Client: The target is a Colicin E3-like ribonuclease domain-containing protein from Paenibacillus: MKTSTDWTGIPGSKYPLLMALRPTNMRNKNQRIYRDAQGYYYHKDALHSEVEVYDTRGKHLGVKTPEGDWHPKKGQDKRKTLKGII

The starting minibinder is: QKIMSATHRNKEGIVARALMIQQPGKPPKYFLVYLKPGKPTIIVTADSLDELVKLAREKGVDMDEFLEILKAAGSPDAKEFVRLLREVVKKQ

The predicted pose of the binder on its target:
């Protein structure tokens, strides 16, 4: 039987998704922001084992798992933004 | 818990990364990340090194290239990953 990884306590720098991305010197809610080749922005959520995903303008697009899959239930939250940070 | 991790980016910008996480009461879990400029990032998750290599190849990873890039990281974890993965690649 396959087991899932418990990402609790694993730093975002060890998330497979974020390991593939370029770290920046910017932070949102004290979480380091990473950037992909298309200019999208990513950072770990402070409480959950999840990654917030933003477009090039800092508009929230949704939530990814540490392994890089889109979250099955959580999606875009228009209240979330990187405006004023990036 | 135990984490083994290695990464390297070569001069062409190709990234090879390997990760193993072993948590109390659980078998080890393996991850491979492979990024070539202009291509979608490949992320592979597996319960064994054999499955990791099989799935990586199915996704189009050149395992010889991956391991040469990872070897260049030069860390103890990189050397161990390269040793273990080369044995798997050789058998397949």
């Amino acid at each position: 039987m396959k087991t899932s990884t418990d990402w609790t306590g694993i730093p975002g720098s060890k998330y497979p998704l974020l390991m593939a991305l370029r770290p920046t010197n910017m932070r949102n809610k004290n979480q380091r922001i990473y950037r992909d080749a298309q200019g999208y922005y990513y950072h770990k959520d402070a409480l959950h084992s999840e990654v917030e995903v933003y477009d090039t303008r800092g508009k929230h697009l949704g939530v990814k798992t540490p392994e890089g899959d889109w979250h099955p239930k959580k999606g875009q939250d228009k209240r979330k933004t990187l405006k004023g940070i990036i | 818990q135990k984490i083994m991790s290695a990464t390297h980016r070569n001069k062409e910008g190709i990234v090879a990364r390997a990760l193993m996480i072993q948590q109390p009461g659980k078998p080890p879990k393996y991850f491979l990340v492979y990024l070539k400029p202009g291509k979608p990032t490949i992320i592979v998750t597996a319960d064994s090194l054999d499955e990791l290599v099989k799935l990586a190849r199915e996704k189009g990873v050149d395992m010889d290239e991956f391991l040469e890039i990872l070897k260049a990281a030069g860390s103890p974890d990189a050397k161990e990953f390269v040793r273990l993965l080369r044995e798997v690649v050789k058998k397949q």

Where do they meet?

Consultant: The binder's strands and loops lie against the target's N-terminal loop, including Trp7, and a helical patch around Pro16 and Met19. Every structure and binding outcome here is computed rather than measured.

Client: Do Leu19 to Lys, Lys29 to Asn and Val33 to Trp together make a better or worse binder?

Consultant: A far worse one, as predicted, with no reliable pose. Leu19 and Val33 originally flank target Pro16, and Lys29 hydrogen-bonds to target Thr3's backbone. Charge or bulk may disrupt that packing, but the substitutions can't be separated.

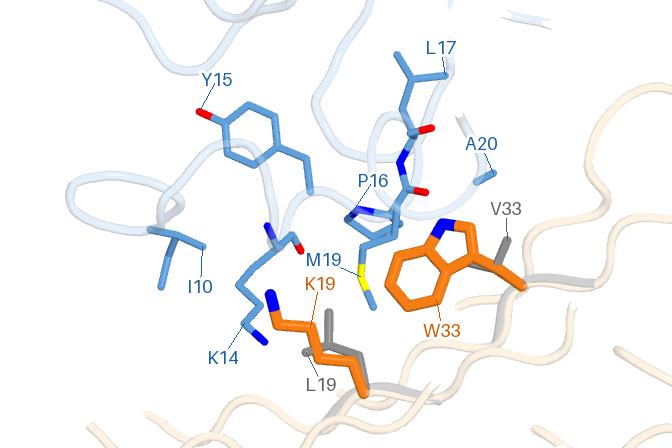
Val33 to Trp and Leu19 to Lys are overlaid on the baseline pose near target Pro16 and Met19, with old side chains gray, new ones orange and target residues blue. Each close-up shows one of several predicted models, with close polar atoms joined by dashes; some don't hold up in repeat predictions, and the text doesn't count them.

Client: Suppose someone swaps Lys26 to Ser. Is that an upgrade?

Consultant: No, a predicted downgrade. This loop lysine hydrogen-bonds to target Ser4's backbone, which serine is probably too short to reach. Binder Glu51 also loses its salt bridge to target Lys2.

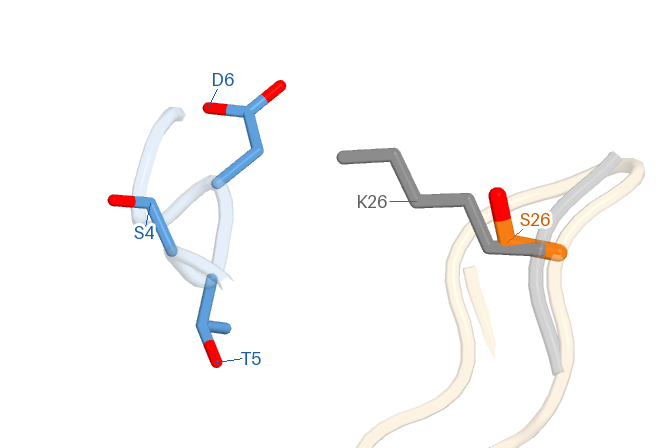
Lys26 to Ser is shown beside target Ser4, Thr5 and Asp6.

Client: With Ile21 to Pro, Phe31 to Trp and Thr41 to Ser, is binding more or less avid?

Consultant: Far less avid in the model, which finds no dependable pose. Ile21 and Phe31 normally pack against target Trp7, and Thr41 against target Ala20. Proline can disrupt a strand, though any of the three might be responsible.

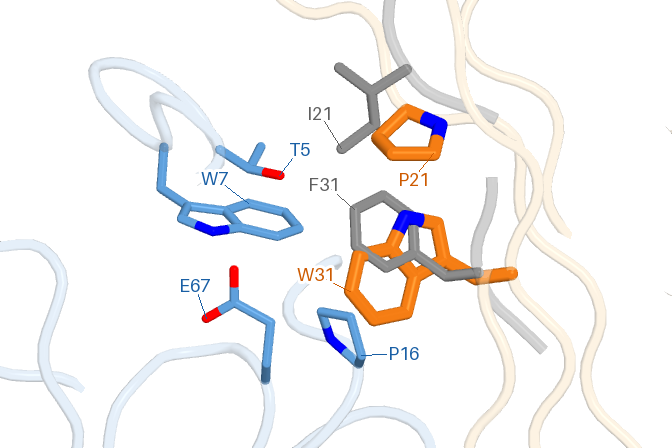
Phe31 to Trp and Ile21 to Pro appear with target Trp7, Pro16 and Glu67.

Client: Better or worse with Leu19 to Lys, Leu35 to Ile and Glu51 to Lys?

Consultant: The prediction is far worse, without a settled pose. Leu35 only grazes the target. Lysine at 19 would bring charge against nonpolar target Pro16 and Met19, and at 51 it could repel target Lys2. Neither explanation is isolated.

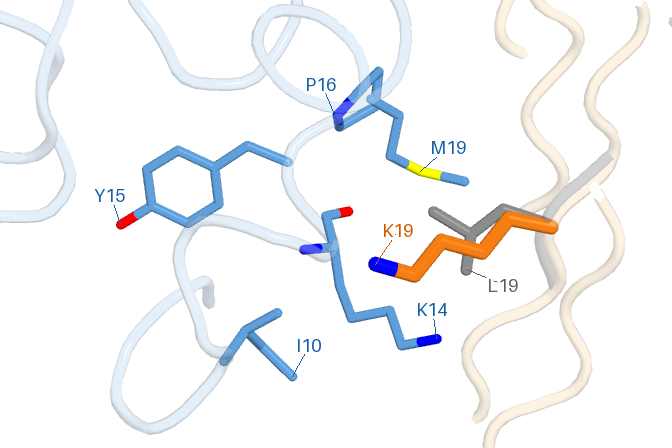
Leu19 to Lys is overlaid on the baseline pose near target Pro16 and Met19.

Client: Would Lys29 to Asp, Thr45 to Glu and Asp47 to Glu be an upgrade?

Consultant: No, a large computed downgrade, and the pose is uncertain. In the baseline, Lys29 bonds to target Thr3, Thr45 brushes target Glu67, and Asp47 rests against target Lys2. Losing the bond or putting like charges together could contribute.

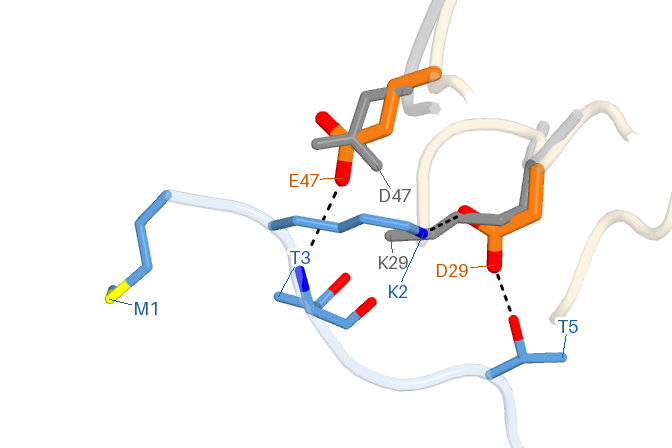
Asp47 to Glu and Lys29 to Asp are drawn with target Lys2 and Thr3.

Client: Does Lys29 to His alone bind more or less avidly than the baseline?

Consultant: Far less avidly, by prediction, with no trustworthy pose. This round isolates a position on the third strand. Lysine's reach and charge probably suit the backbone of target Thr3, which also fits the results with asparagine and aspartate.

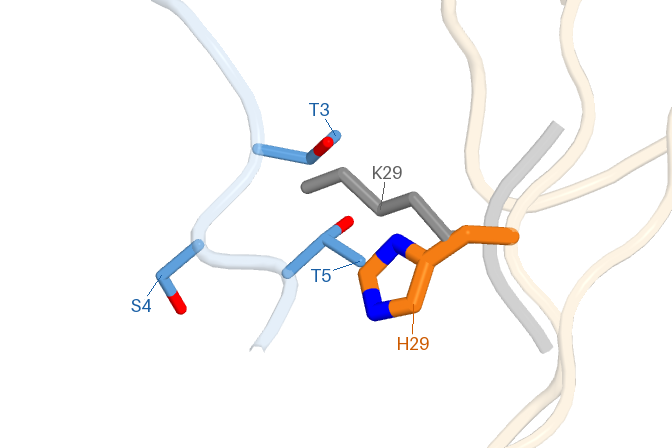
Lys29 to His is shown near target Thr3, Ser4 and Thr5.

Client: Does Gln23 to His make a better or worse binder?

Consultant: A worse one in the model. Histidine keeps this loop position's packing and backbone hydrogen bond with target Asp6. Elsewhere, packing on target Trp7 and Ile10 grows, but contacts with target Ser4 and Lys2 disappear, and those losses may matter more.

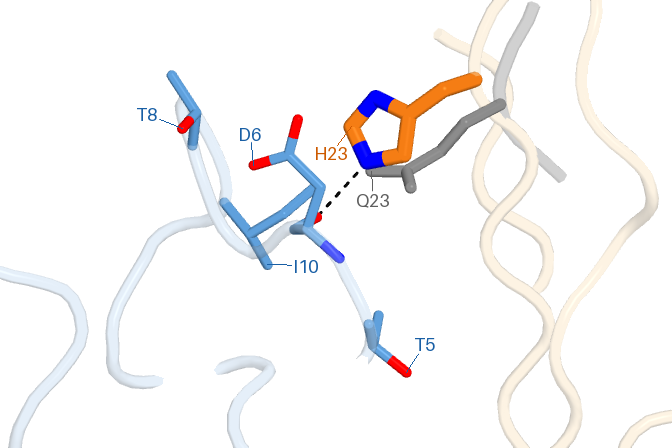
Gln23 to His appears beside target Thr5, Asp6 and Ile10.

Client: Suppose we swap Lys26 to Glu. An upgrade?

Consultant: No, a modelled downgrade. Glutamate can't donate the hydrogen bond to target Ser4 and merely skims target Thr3. As with serine, losing that bond seems costly in this baseline.

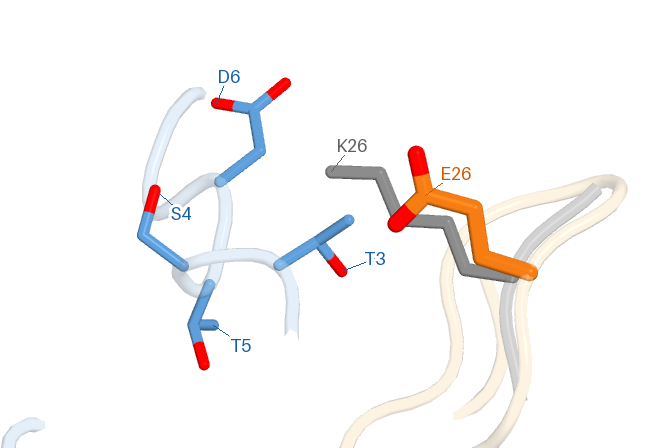
Lys26 to Glu is drawn with target Thr3, Ser4 and Asp6.

Client: Is Val33 to Ala more or less avid?

Consultant: It's expected to be less avid. Valine on the third strand packs against target Pro16 and Ala20, while alanine hardly reaches either. Binder Ile43 gains contact with target Leu17, apparently too little to compensate.

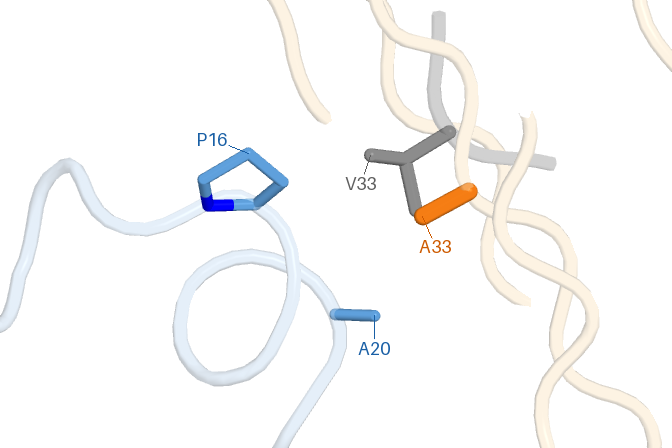
Val33 to Ala is shown facing target Pro16 and Ala20.

Client: Better or worse with Thr41 to Phe?

Consultant: Far better, as predicted, and it becomes the baseline. The loop threonine packs on target Ala20, and phenylalanine extends that to target Leu21, plausibly covering more nonpolar surface. Binder Ile21 and Ile43 also gain target Ile10 and Leu17, respectively, while binder Leu19 loses target Met19.

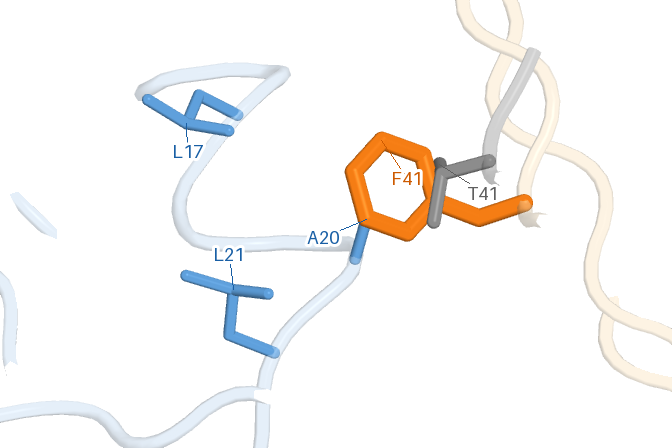
Thr41 to Phe appears with target Leu17, Ala20 and Leu21.

Client: On that baseline, are Arg17 to Ala, Gln23 to Glu and Tyr34 to Phe an upgrade?

Consultant: Yes, a predicted upgrade, and all three carry forward. Ala17 keeps arginine's packing on target Met19 without its hydrogen bond. Glu23 trades target Asp6 for packing on target Thr5, and position 34 has no steady contact either way.

Binder Arg9 now bonds to target Ala20's backbone and lies against target Arg22, despite their like charges. Binder Lys26 loses its hydrogen bond, and Val33 loses some packing. No single substitution can take the credit.

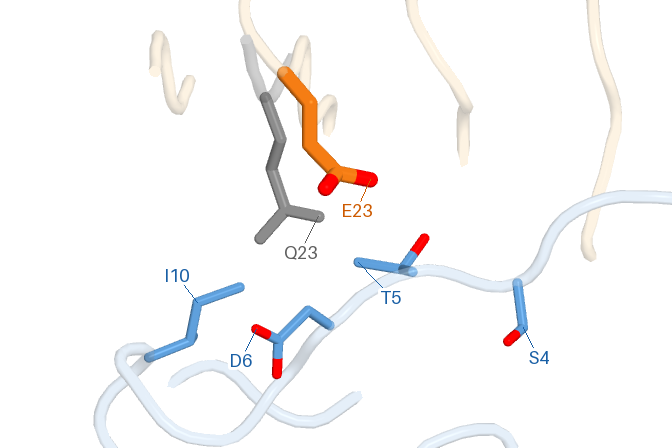
Gln23 to Glu is drawn near target Thr5 and Asp6.

Client: Does Thr7 to Ile bind more or less avidly?

Consultant: About equally in the model, so threonine stays. This first-strand position goes from grazing target Met19 to packing against it, but the added contact brings no clear gain.

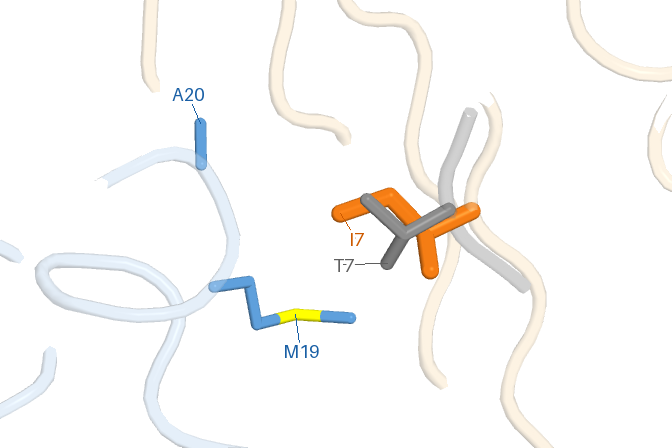
Thr7 to Ile is shown beside target Met19 and Ala20.

Client: Is Ile21 to Val better or worse?

Consultant: Neither; the prediction is comparable, and isoleucine stays. Valine on the second strand loses target Thr5 but keeps target Trp7 and Ile10, while binder Glu23 gains a bond to target Asp6's backbone. The smaller branched side chain seems sufficient.

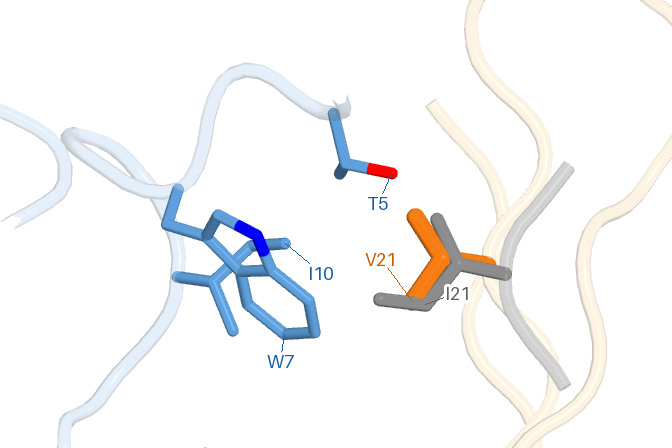
Ile21 to Val appears with target Thr5, Trp7 and Ile10.

Client: Suppose someone swaps Phe41 to Gln. Is that an upgrade?

Consultant: Yes, a computed upgrade, giving a new baseline. Phenylalanine by now packs on target Leu17 and Ala20, whereas glutamine hydrogen-bonds to that leucine's backbone. Both outreach the original threonine, so length may be the shared advantage, with a well-placed polar group adding more.

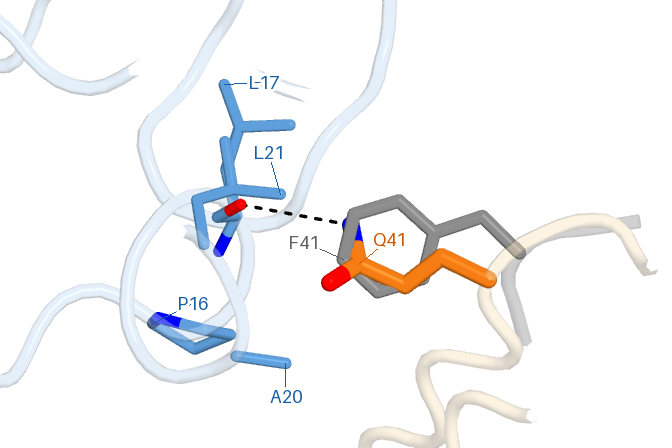
Phe41 to Gln is drawn with target Leu17, Ala20 and Leu21.

Client: Is Lys26 to Ile more or less avid?

Consultant: The expected binding is about equal, so lysine stays. Isoleucine brushes target Thr3, and binder Glu23 loses its packing on target Thr5. Lysine only grazes target Ser4 in this baseline, so there is probably less to lose than in earlier rounds.

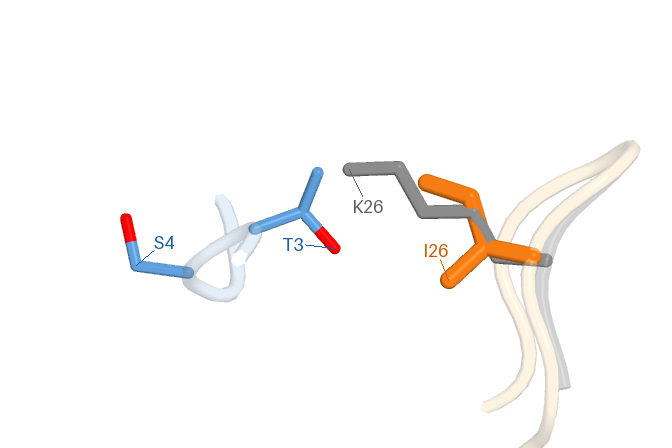
Lys26 to Ile is shown near target Thr3 and Ser4.

Client: Better or worse with Arg9 to Gln, Val15 to Phe and Leu19 to Gly?

Consultant: Neither; predicted binding stays comparable, and the baseline stands. Gln9 gives up target Ala20 and Arg22, and Gly19 gives up target Trp7, Pro16 and Met19. Phe15 keeps target Ala20 and adds Met19, while binder Gln1 and Ile3 pick up target Asp6 and Trp7. These gains may offset the losses, so leucine isn't essential in this combination.

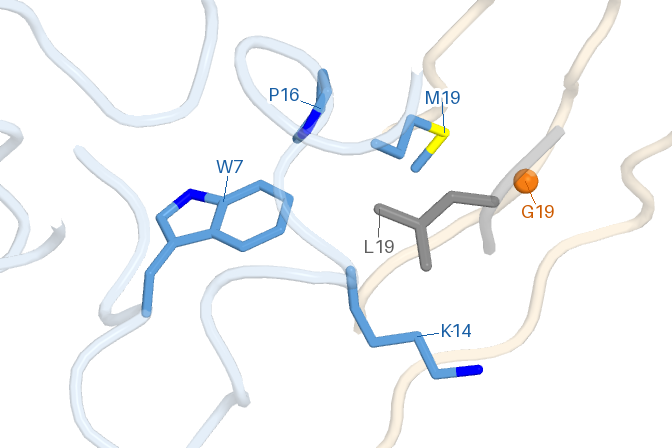
Leu19 to Gly appears with target Trp7, Pro16 and Met19.

Client: Which design is best overall?

Consultant: The one carrying Arg17 to Ala, Gln23 to Glu, Tyr34 to Phe and Thr41 to Gln. It is predicted to bind far better than the start, with a confidently modelled interface: QKIMSATHRNKEGIVAAALMIQEPGKPPKYFLVFLKPGKPQIIVTADSLDELVKLAREKGVDMDEFLEILKAAGSPDAKEFVRLLREVVKKQ

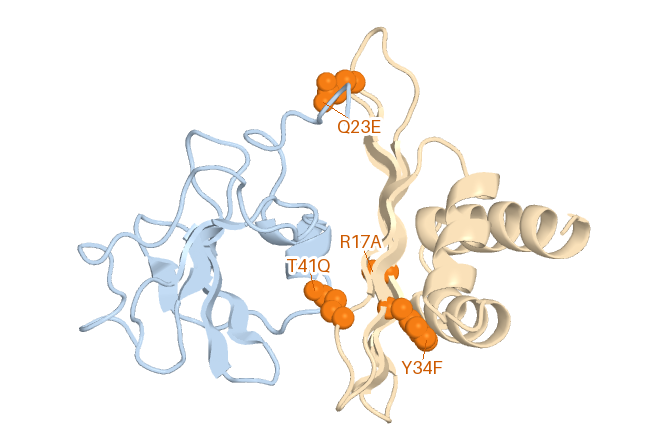
The final complex shows the target in pale blue and the binder in pale orange, with side chains that differ from the start as orange spheres.

Client: So what does this target want from a binder?

Consultant: The predictions favor a nonpolar strand face over target Trp7, Ile10, Pro16 and Met19, supplied mainly by binder Leu19, Ile21, Phe31, Val33 and Ile43. Position 21 accepts valine, while position 33 does better with valine than alanine.

Around that face, they favor side chains that reach the target's backbone, especially binder Lys29 to target Thr3 and binder Gln41 to target Leu17. Phenylalanine is the runner-up at 41. Binder Glu23 and Arg9 also make backbone bonds, though their individual worth is unresolved, and Lys26 seems to matter mainly while it holds its bond.

They argue against replacing Lys29, shrinking Val33 or putting histidine at 23. Lysine at 19, proline at 21 and tryptophan at 31 or 33 also warrant caution, although they appear only in combinations.